User: How can a nanobody grip a small helical surface where greasy side chains lie among polar groups that cost energy to pull out of water? The target is an excisionase-family DNA binding domain-containing protein from Hyphomicrobiales.

Target: MDSAVRDALIKDLTVSVETAGKAFGIGRNAAYAACANLQIPSVRIGGRIVVPTAPLRKMLGIDVGAQ

Starting nanobody: QVQLVETGGGLVQAGGSLRLSCATSGFTSGILIKGWYRQAPGKERELVASITNRGNAYYADSVKGRFTISRDNAKNTISLEMNSLKPDDTAVYYCNILLKSSSGPGNWGQGTQVTVSS

Predicted starting complex, target first:
């Protein structure tokens, strides 16, 4: 996993769908499809879809210490 | 083409338990995520639990502590152990998988009905 992607998952509350896709090793279109199929958790905020990092870290096994 | 067959649903009283099973076949690339989903009448389908190819499980808040997802990679099966069932868990339950090379919406199986009576 790219270190910039890993840092975003640890430091930010949400990431773009494309960034979440990079964490799983899939492209932008596949990541949007995975969100639509509920395989990657996402939320819609206005006209934008973002991925909460807490559930994403759990799925990827990224430990940030105090849970 | 991916085949997904859900079994193990049924009618159970509140507080009861069920174990769902999903047989998977026909995939041509590695599986990244395996998941269980549910859809109650008049509601949108929602993620219940998922497990990644490294074995990390994720659960919706509404089922944490009550449901356990597991897998048997040798048999290509995914299981969902459901304990302390509530009427709000009533839904059709579906499994699905995310493949490394998938780029479009996957297909869904027929699902298995779970009905929890009070």
């Amino acid at each position: 996993m790219d270190s910039a992607v890993r840092d975003a998952l640890i430091k930010d509350l949400t990431v773009s769908v494309e960034t979440a896709g990079k964490a799983f090793g899939i492209g932008r279109n596949a990541a949007y499809a995975a969100c639509a199929n509920l395989q990657i958790p996402s939320v819609r905020i206005g006209g934008r879809i973002v991925v909460p990092t807490a559930p994403l870290r759990k799925m990827l096994g990224i430990d940030v210490g105090a849970q | 083409q991916v085949q997904l067959v859900e079994t193990g649903g049924g009618l159970v009283q509140a507080g009861g338990s069920l174990r769902l099973s999903c047989a998977t076949s026909g995939f041509t690339s590695g599986i990244l995520i395996k998941g269980w989903y549910r859809q109650a009448p008049g509601k949108e389908r929602e993620l219940v639990a998922s497990i990644t190819n490294r074995g990390n499980a994720y659960y919706a808040d509404s089922v944490k502590g009550r449901f356990t997802i597991s897998r048997d990679n040798a048999k290509n099966t995914i299981s969902l152990e459901m304990n302390s069932l509530k009427p709000d868990d009533t839904a059709v339950y579906y499994c699905n998988i995310l493949l490394k090379s998938s780029s479009g919406p996957g297909n869904w199986g027929q699902g298995t009905q779970v009905t929890v009576s009070s």

Advisor: It has to cover nonpolar surface while giving buried polar groups partners. All structures and binding outcomes here are computed from models, not measured. Numbering runs sequentially along each chain, without an antibody scheme.

User: What does Y58K/P105L do? The binder's Y58, in CDR2, rests on target P55, K58 and M59, while P105, in CDR3, grazes target A33 and N37.

Advisor: It is predicted to weaken binding, and no reliable pose emerges. Lysine may suit that largely nonpolar patch poorly, though either edit could be responsible.

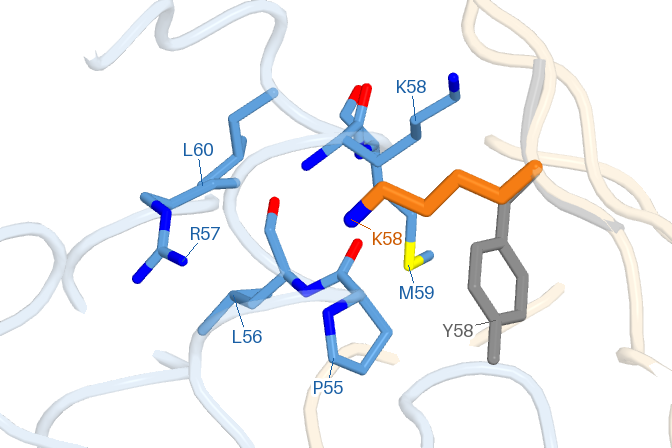
Y58K beside target P55, K58 and M59, with the old side chain gray, the new one orange and target residues blue. These views use one predicted model apiece and draw its polar contacts as dashes; a bond that most other predictions lack is treated as absent in the text.

User: And S50R/K100N? S50 in CDR2 brushes target M59, and K100 in CDR3 brushes target G25 and I26.

Advisor: Computed binding goes down, with the placement uncertain. Arginine might crowd the methionine, but its effect isn't isolated.

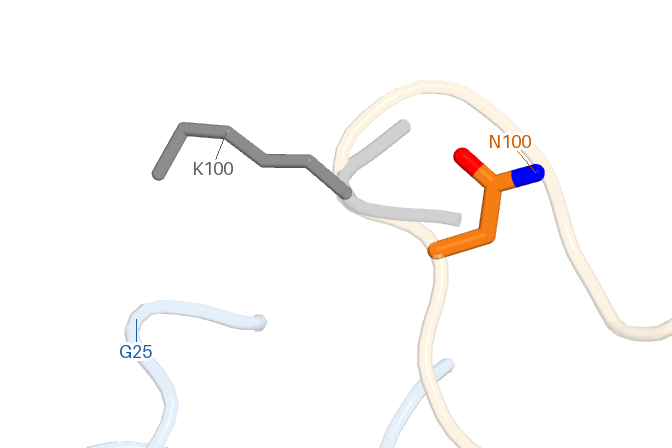
K100N near target G25.

User: What about N96V/G106H in CDR3? N96 lightly touches target Q39, and G106 target N37.

Advisor: The predicted effect is negative, and the binding geometry is unresolved. Losing a polar amide or glycine's flexibility could each matter.

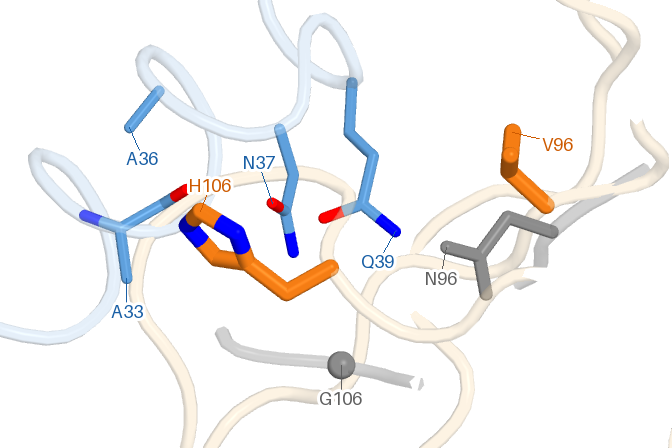
N96V/G106H with target A33, A36, N37 and Q39.

User: How does N56T/K100A fare? N56 in CDR2 lies against target M59, and K100 skims target G25 and I26.

Advisor: This pair is predicted to diminish binding and yields no dependable pose. Threonine may fit against M59 less well than asparagine, or the lysine may be missed.

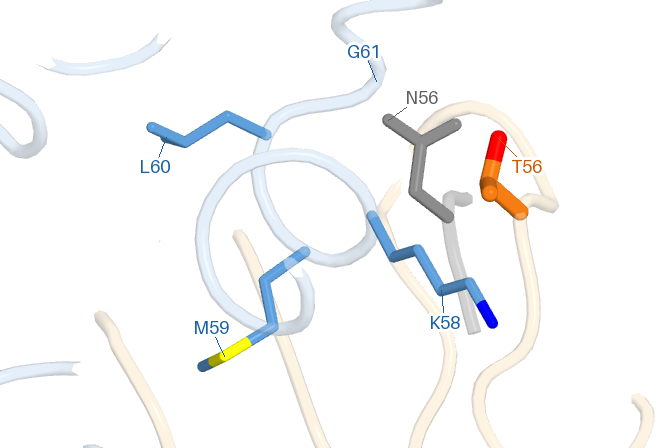
N56T beside target K58, M59, L60 and G61.

User: Take S50M/Y58W, where S50 grazes target M59 and Y58 covers target P55, K58 and M59.

Advisor: It is predicted to be deleterious, leaving the pose in doubt. Two enlarged side chains may overfill the space around M59.

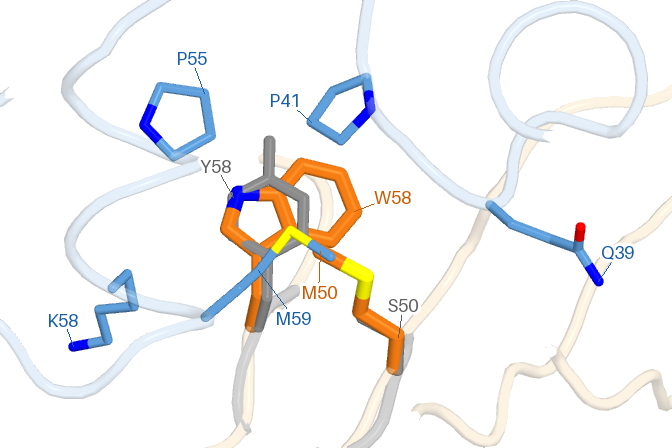
S50M/Y58W with target Q39, P55, K58 and M59.

User: What about P105S alone, replacing the proline that brushes target A33 and N37?

Advisor: The predicted effect is neutral, so the starting design stays. Serine makes no lasting contact, and binder T52 loses its hydrogen bond to the target's M59 backbone. The proline seems dispensable in this setting.

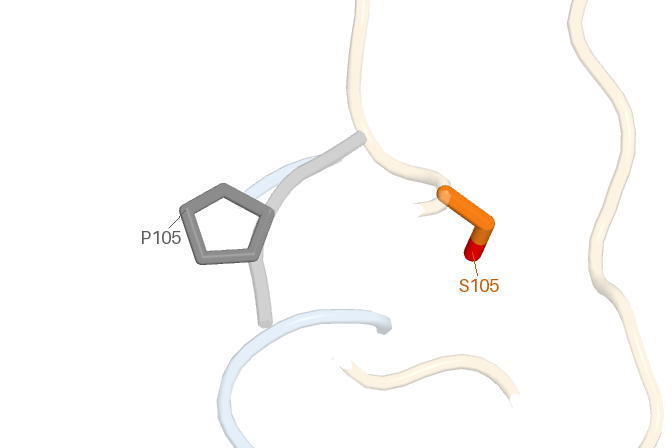
P105S, with no target residue close enough to draw.

User: And L98F? This CDR3 leucine sits against target A34 and Q39.

Advisor: Computed binding drops, and the model finds no convincing pose. This edit is isolated, so a rigid, larger ring probably fits this spot less well than leucine.

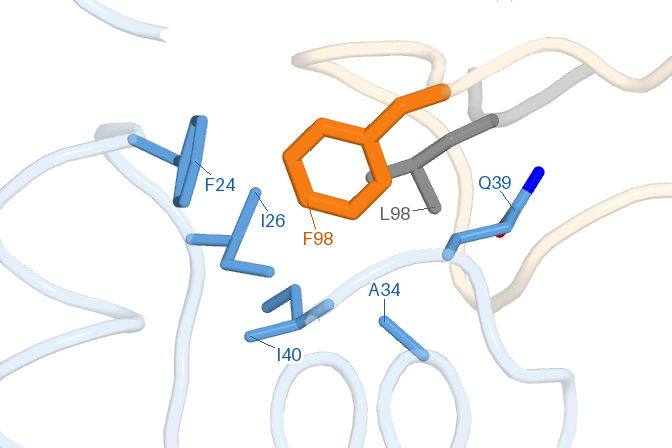
L98F among target F24, I26, A34, Q39 and I40.

User: What does S103E do, at a CDR3 position without steady target contact?

Advisor: Computed binding holds level, and the edit is not kept. Glutamate finds no steady partner either, so its charge probably stays in water.

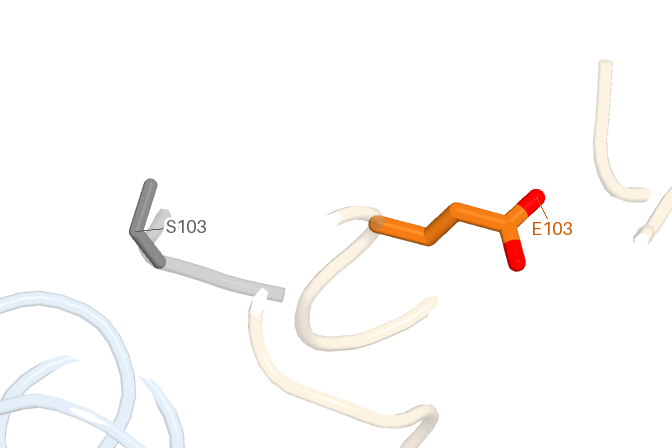
S103E, with no target residue within drawing range.

User: How about I33V/S103Y? I33 in CDR1 leans on target F24, while S103 has no regular partner.

Advisor: The variant is predicted to weaken binding, without a trustworthy pose. Valine may be too short to reach F24, although the tyrosine could also be to blame.

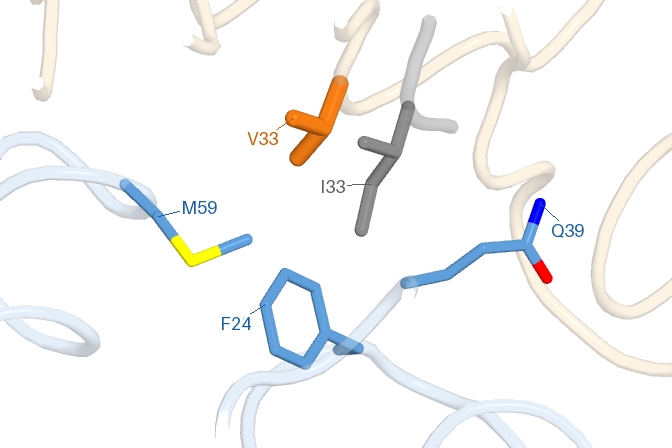
I33V with target F24, Q39 and M59.

User: And I97K/P105N in CDR3? I97's backbone hydrogen-bonds to target Q39, and P105 grazes target A33 and N37.

Advisor: The predicted effect is negative, with no clear docking position. Lysine retains the backbone groups but might disturb the loop presenting them. The asparagine's share is unknown.

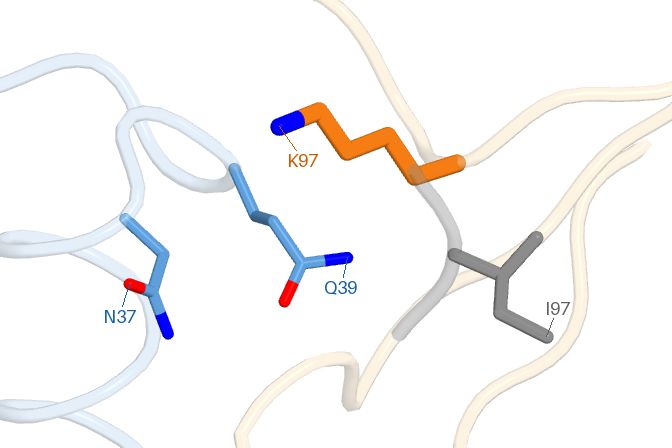
I97K near target N37 and Q39.

User: What happens with I33L, again at the residue resting on target F24?

Advisor: It is predicted to boost binding greatly and becomes the best design so far. Leucine lies against target Q39 and M59 instead. Binder N56 gains hydrogen bonds to the target's K58 and M59 backbone, while T52 loses hold of M59, and binder L98 shifts from target A34 toward I26. Moving the side chain's branch point apparently reseats the interface.

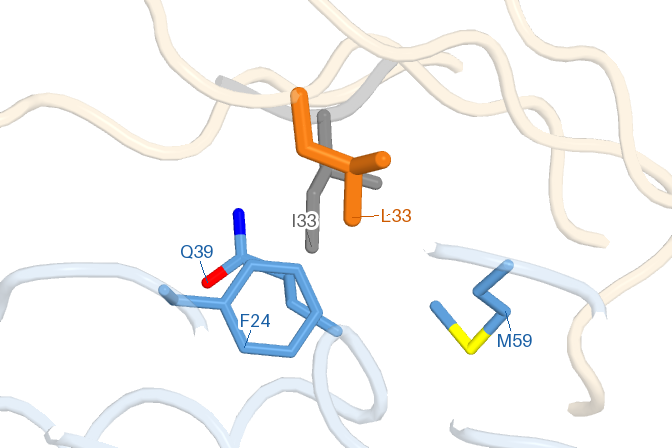
I33L with target F24, Q39 and M59.

User: On that design, what about K100Y/G106Y? K100 brushes target I26, and G106's backbone hydrogen-bonds to target N37.

Advisor: Computed binding goes down sharply. Y100 only skims target F24, G25 and I26, and Y106 trades the hydrogen bond for packing on target A36 and N37. Binder L32 and L98 gain packing on target F24 and A34 respectively, and binder W108 hydrogen-bonds to N37. These contacts don't explain so large a loss.

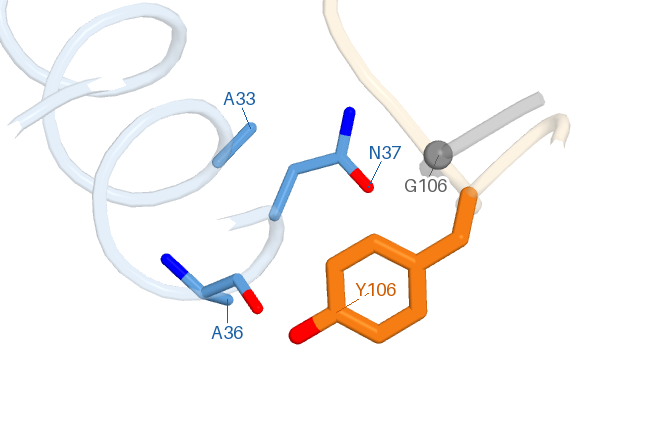
G106Y beside target A33, A36 and N37.

User: And L98R/G106Y? L98 now nestles against target F24, I26 and Q39, with G106 bonded to target N37.

Advisor: The predicted effect is strongly negative, and no credible pose remains. Arginine would put charge into a greasy spot. G106Y appears in both steep declines, which makes it suspect without isolating it.

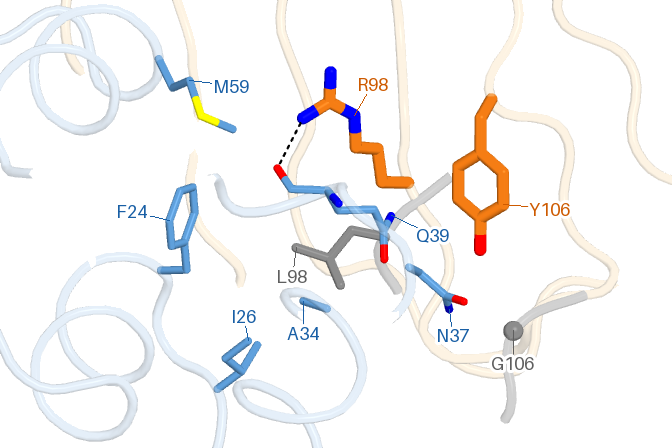
L98R/G106Y with target F24, I26, A34, N37 and Q39.

User: What about A57T/Y58L in CDR2? A57 grazes target K58, and Y58 covers target P55, K58 and M59.

Advisor: The pair is predicted to strengthen binding and joins I33L in the best design so far. T57 still only grazes target K58, and binder L58 rests on P55 and M59. Binder T52 regains its hydrogen bond and packing with M59, and N56 packs there too. N56 loses its bond to target K58, and L98 its packing on target I26. A compact leucine may let CDR2 close around the methionine, but threonine could contribute.

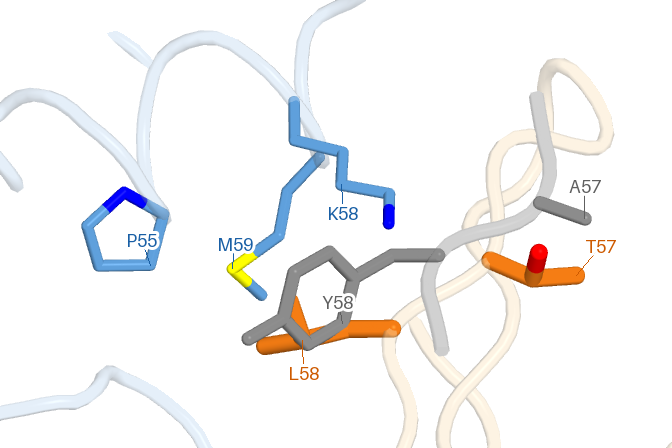
A57T/Y58L beside target P55, K58 and M59.

User: How does L33I/K34Q fare in CDR1? L33 contacts target Q39 and M59, and K34 has no steady target contact.

Advisor: Computed binding goes up, making this the best design so far. The restored isoleucine spans target F24 and M59, while Q34 stays without a steady partner. The preferred shape at binder position 33 may depend on its neighbors, or removing lysine's charge may help indirectly.

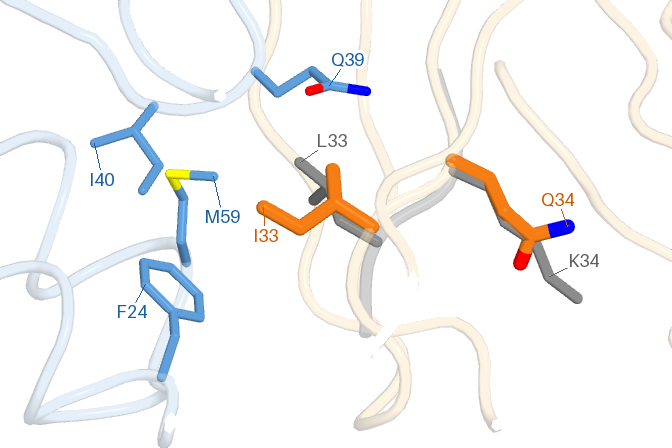
L33I/K34Q with target F24, Q39, I40 and M59.

User: And L32F/L98I? L32 in CDR1 brushes target F24 and I26, and L98 sits on target A34 and Q39.

Advisor: It is predicted to diminish binding severely, with no reliable pose. Isoleucine branches closer to the backbone and may misfit where leucine sat, though the added ring could also crowd F24.

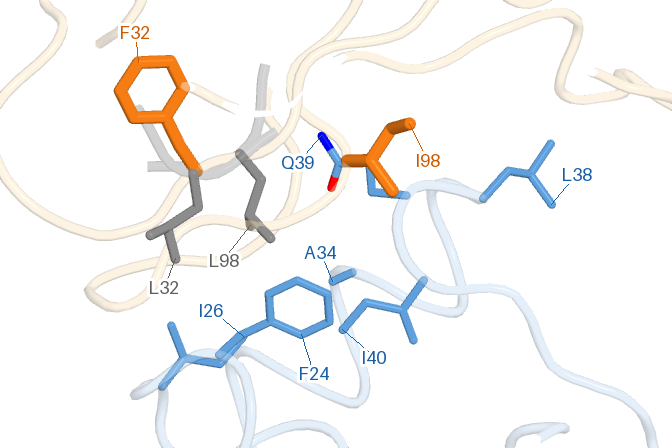
L32F/L98I among target F24, I26, A34 and Q39.

User: What about R54N/S102D? R54 in CDR2 just reaches target L60, and S102 in CDR3 just reaches target A30.

Advisor: The pair is predicted to be neutral and is not carried forward. Both light contacts persist, suggesting that these rim positions tolerate a change of charge.

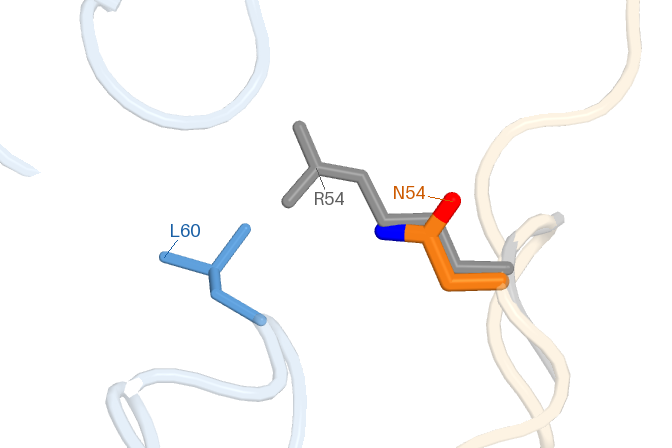
R54N near target L60.

User: Which design comes out best overall?

Advisor: The one carrying K34Q/A57T/Y58L, with isoleucine back at position 33. Its modelled interface is confident, and its predicted binding is far stronger than the start's.

Final nanobody: QVQLVETGGGLVQAGGSLRLSCATSGFTSGILIQGWYRQAPGKERELVASITNRGNTLYADSVKGRFTISRDNAKNTISLEMNSLKPDDTAVYYCNILLKSSSGPGNWGQGTQVTVSS

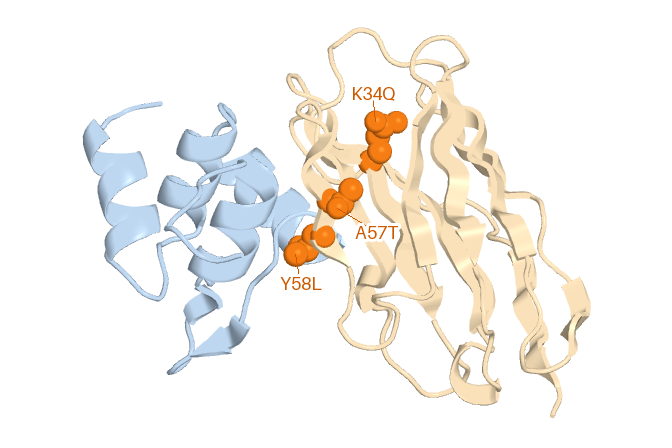
The final complex, with the target pale blue, the binder pale orange and side chains differing from the start as orange spheres.

User: So what does this target want from a binder?

Advisor: The predictions favor a close fit around target M59. Medium-sized aliphatic residues supply the packing: binder I33 bridges target F24 and M59, and binder L58 covers target P55, K58 and M59. Small polar T52 and N56 on the binder hydrogen-bond to the M59 backbone.

Along the rest of the site, binder I97's backbone bonds to target Q39, and binder L98 rests on target A34 and Q39. Binder P105 meets target A33, while framework Y37 and R45 pack on target L38, and framework W108 on target N37.

The predictions favor keeping leucine at binder position 98, where phenylalanine alone is deleterious. On evidence from paired edits only, they also disfavor bulky residues at binder positions 50 and 106, and lysine or tryptophan at 58. Changing charge at 54, 102 and 103 brings no predicted gain, and extra contacts need not mean stronger computed binding.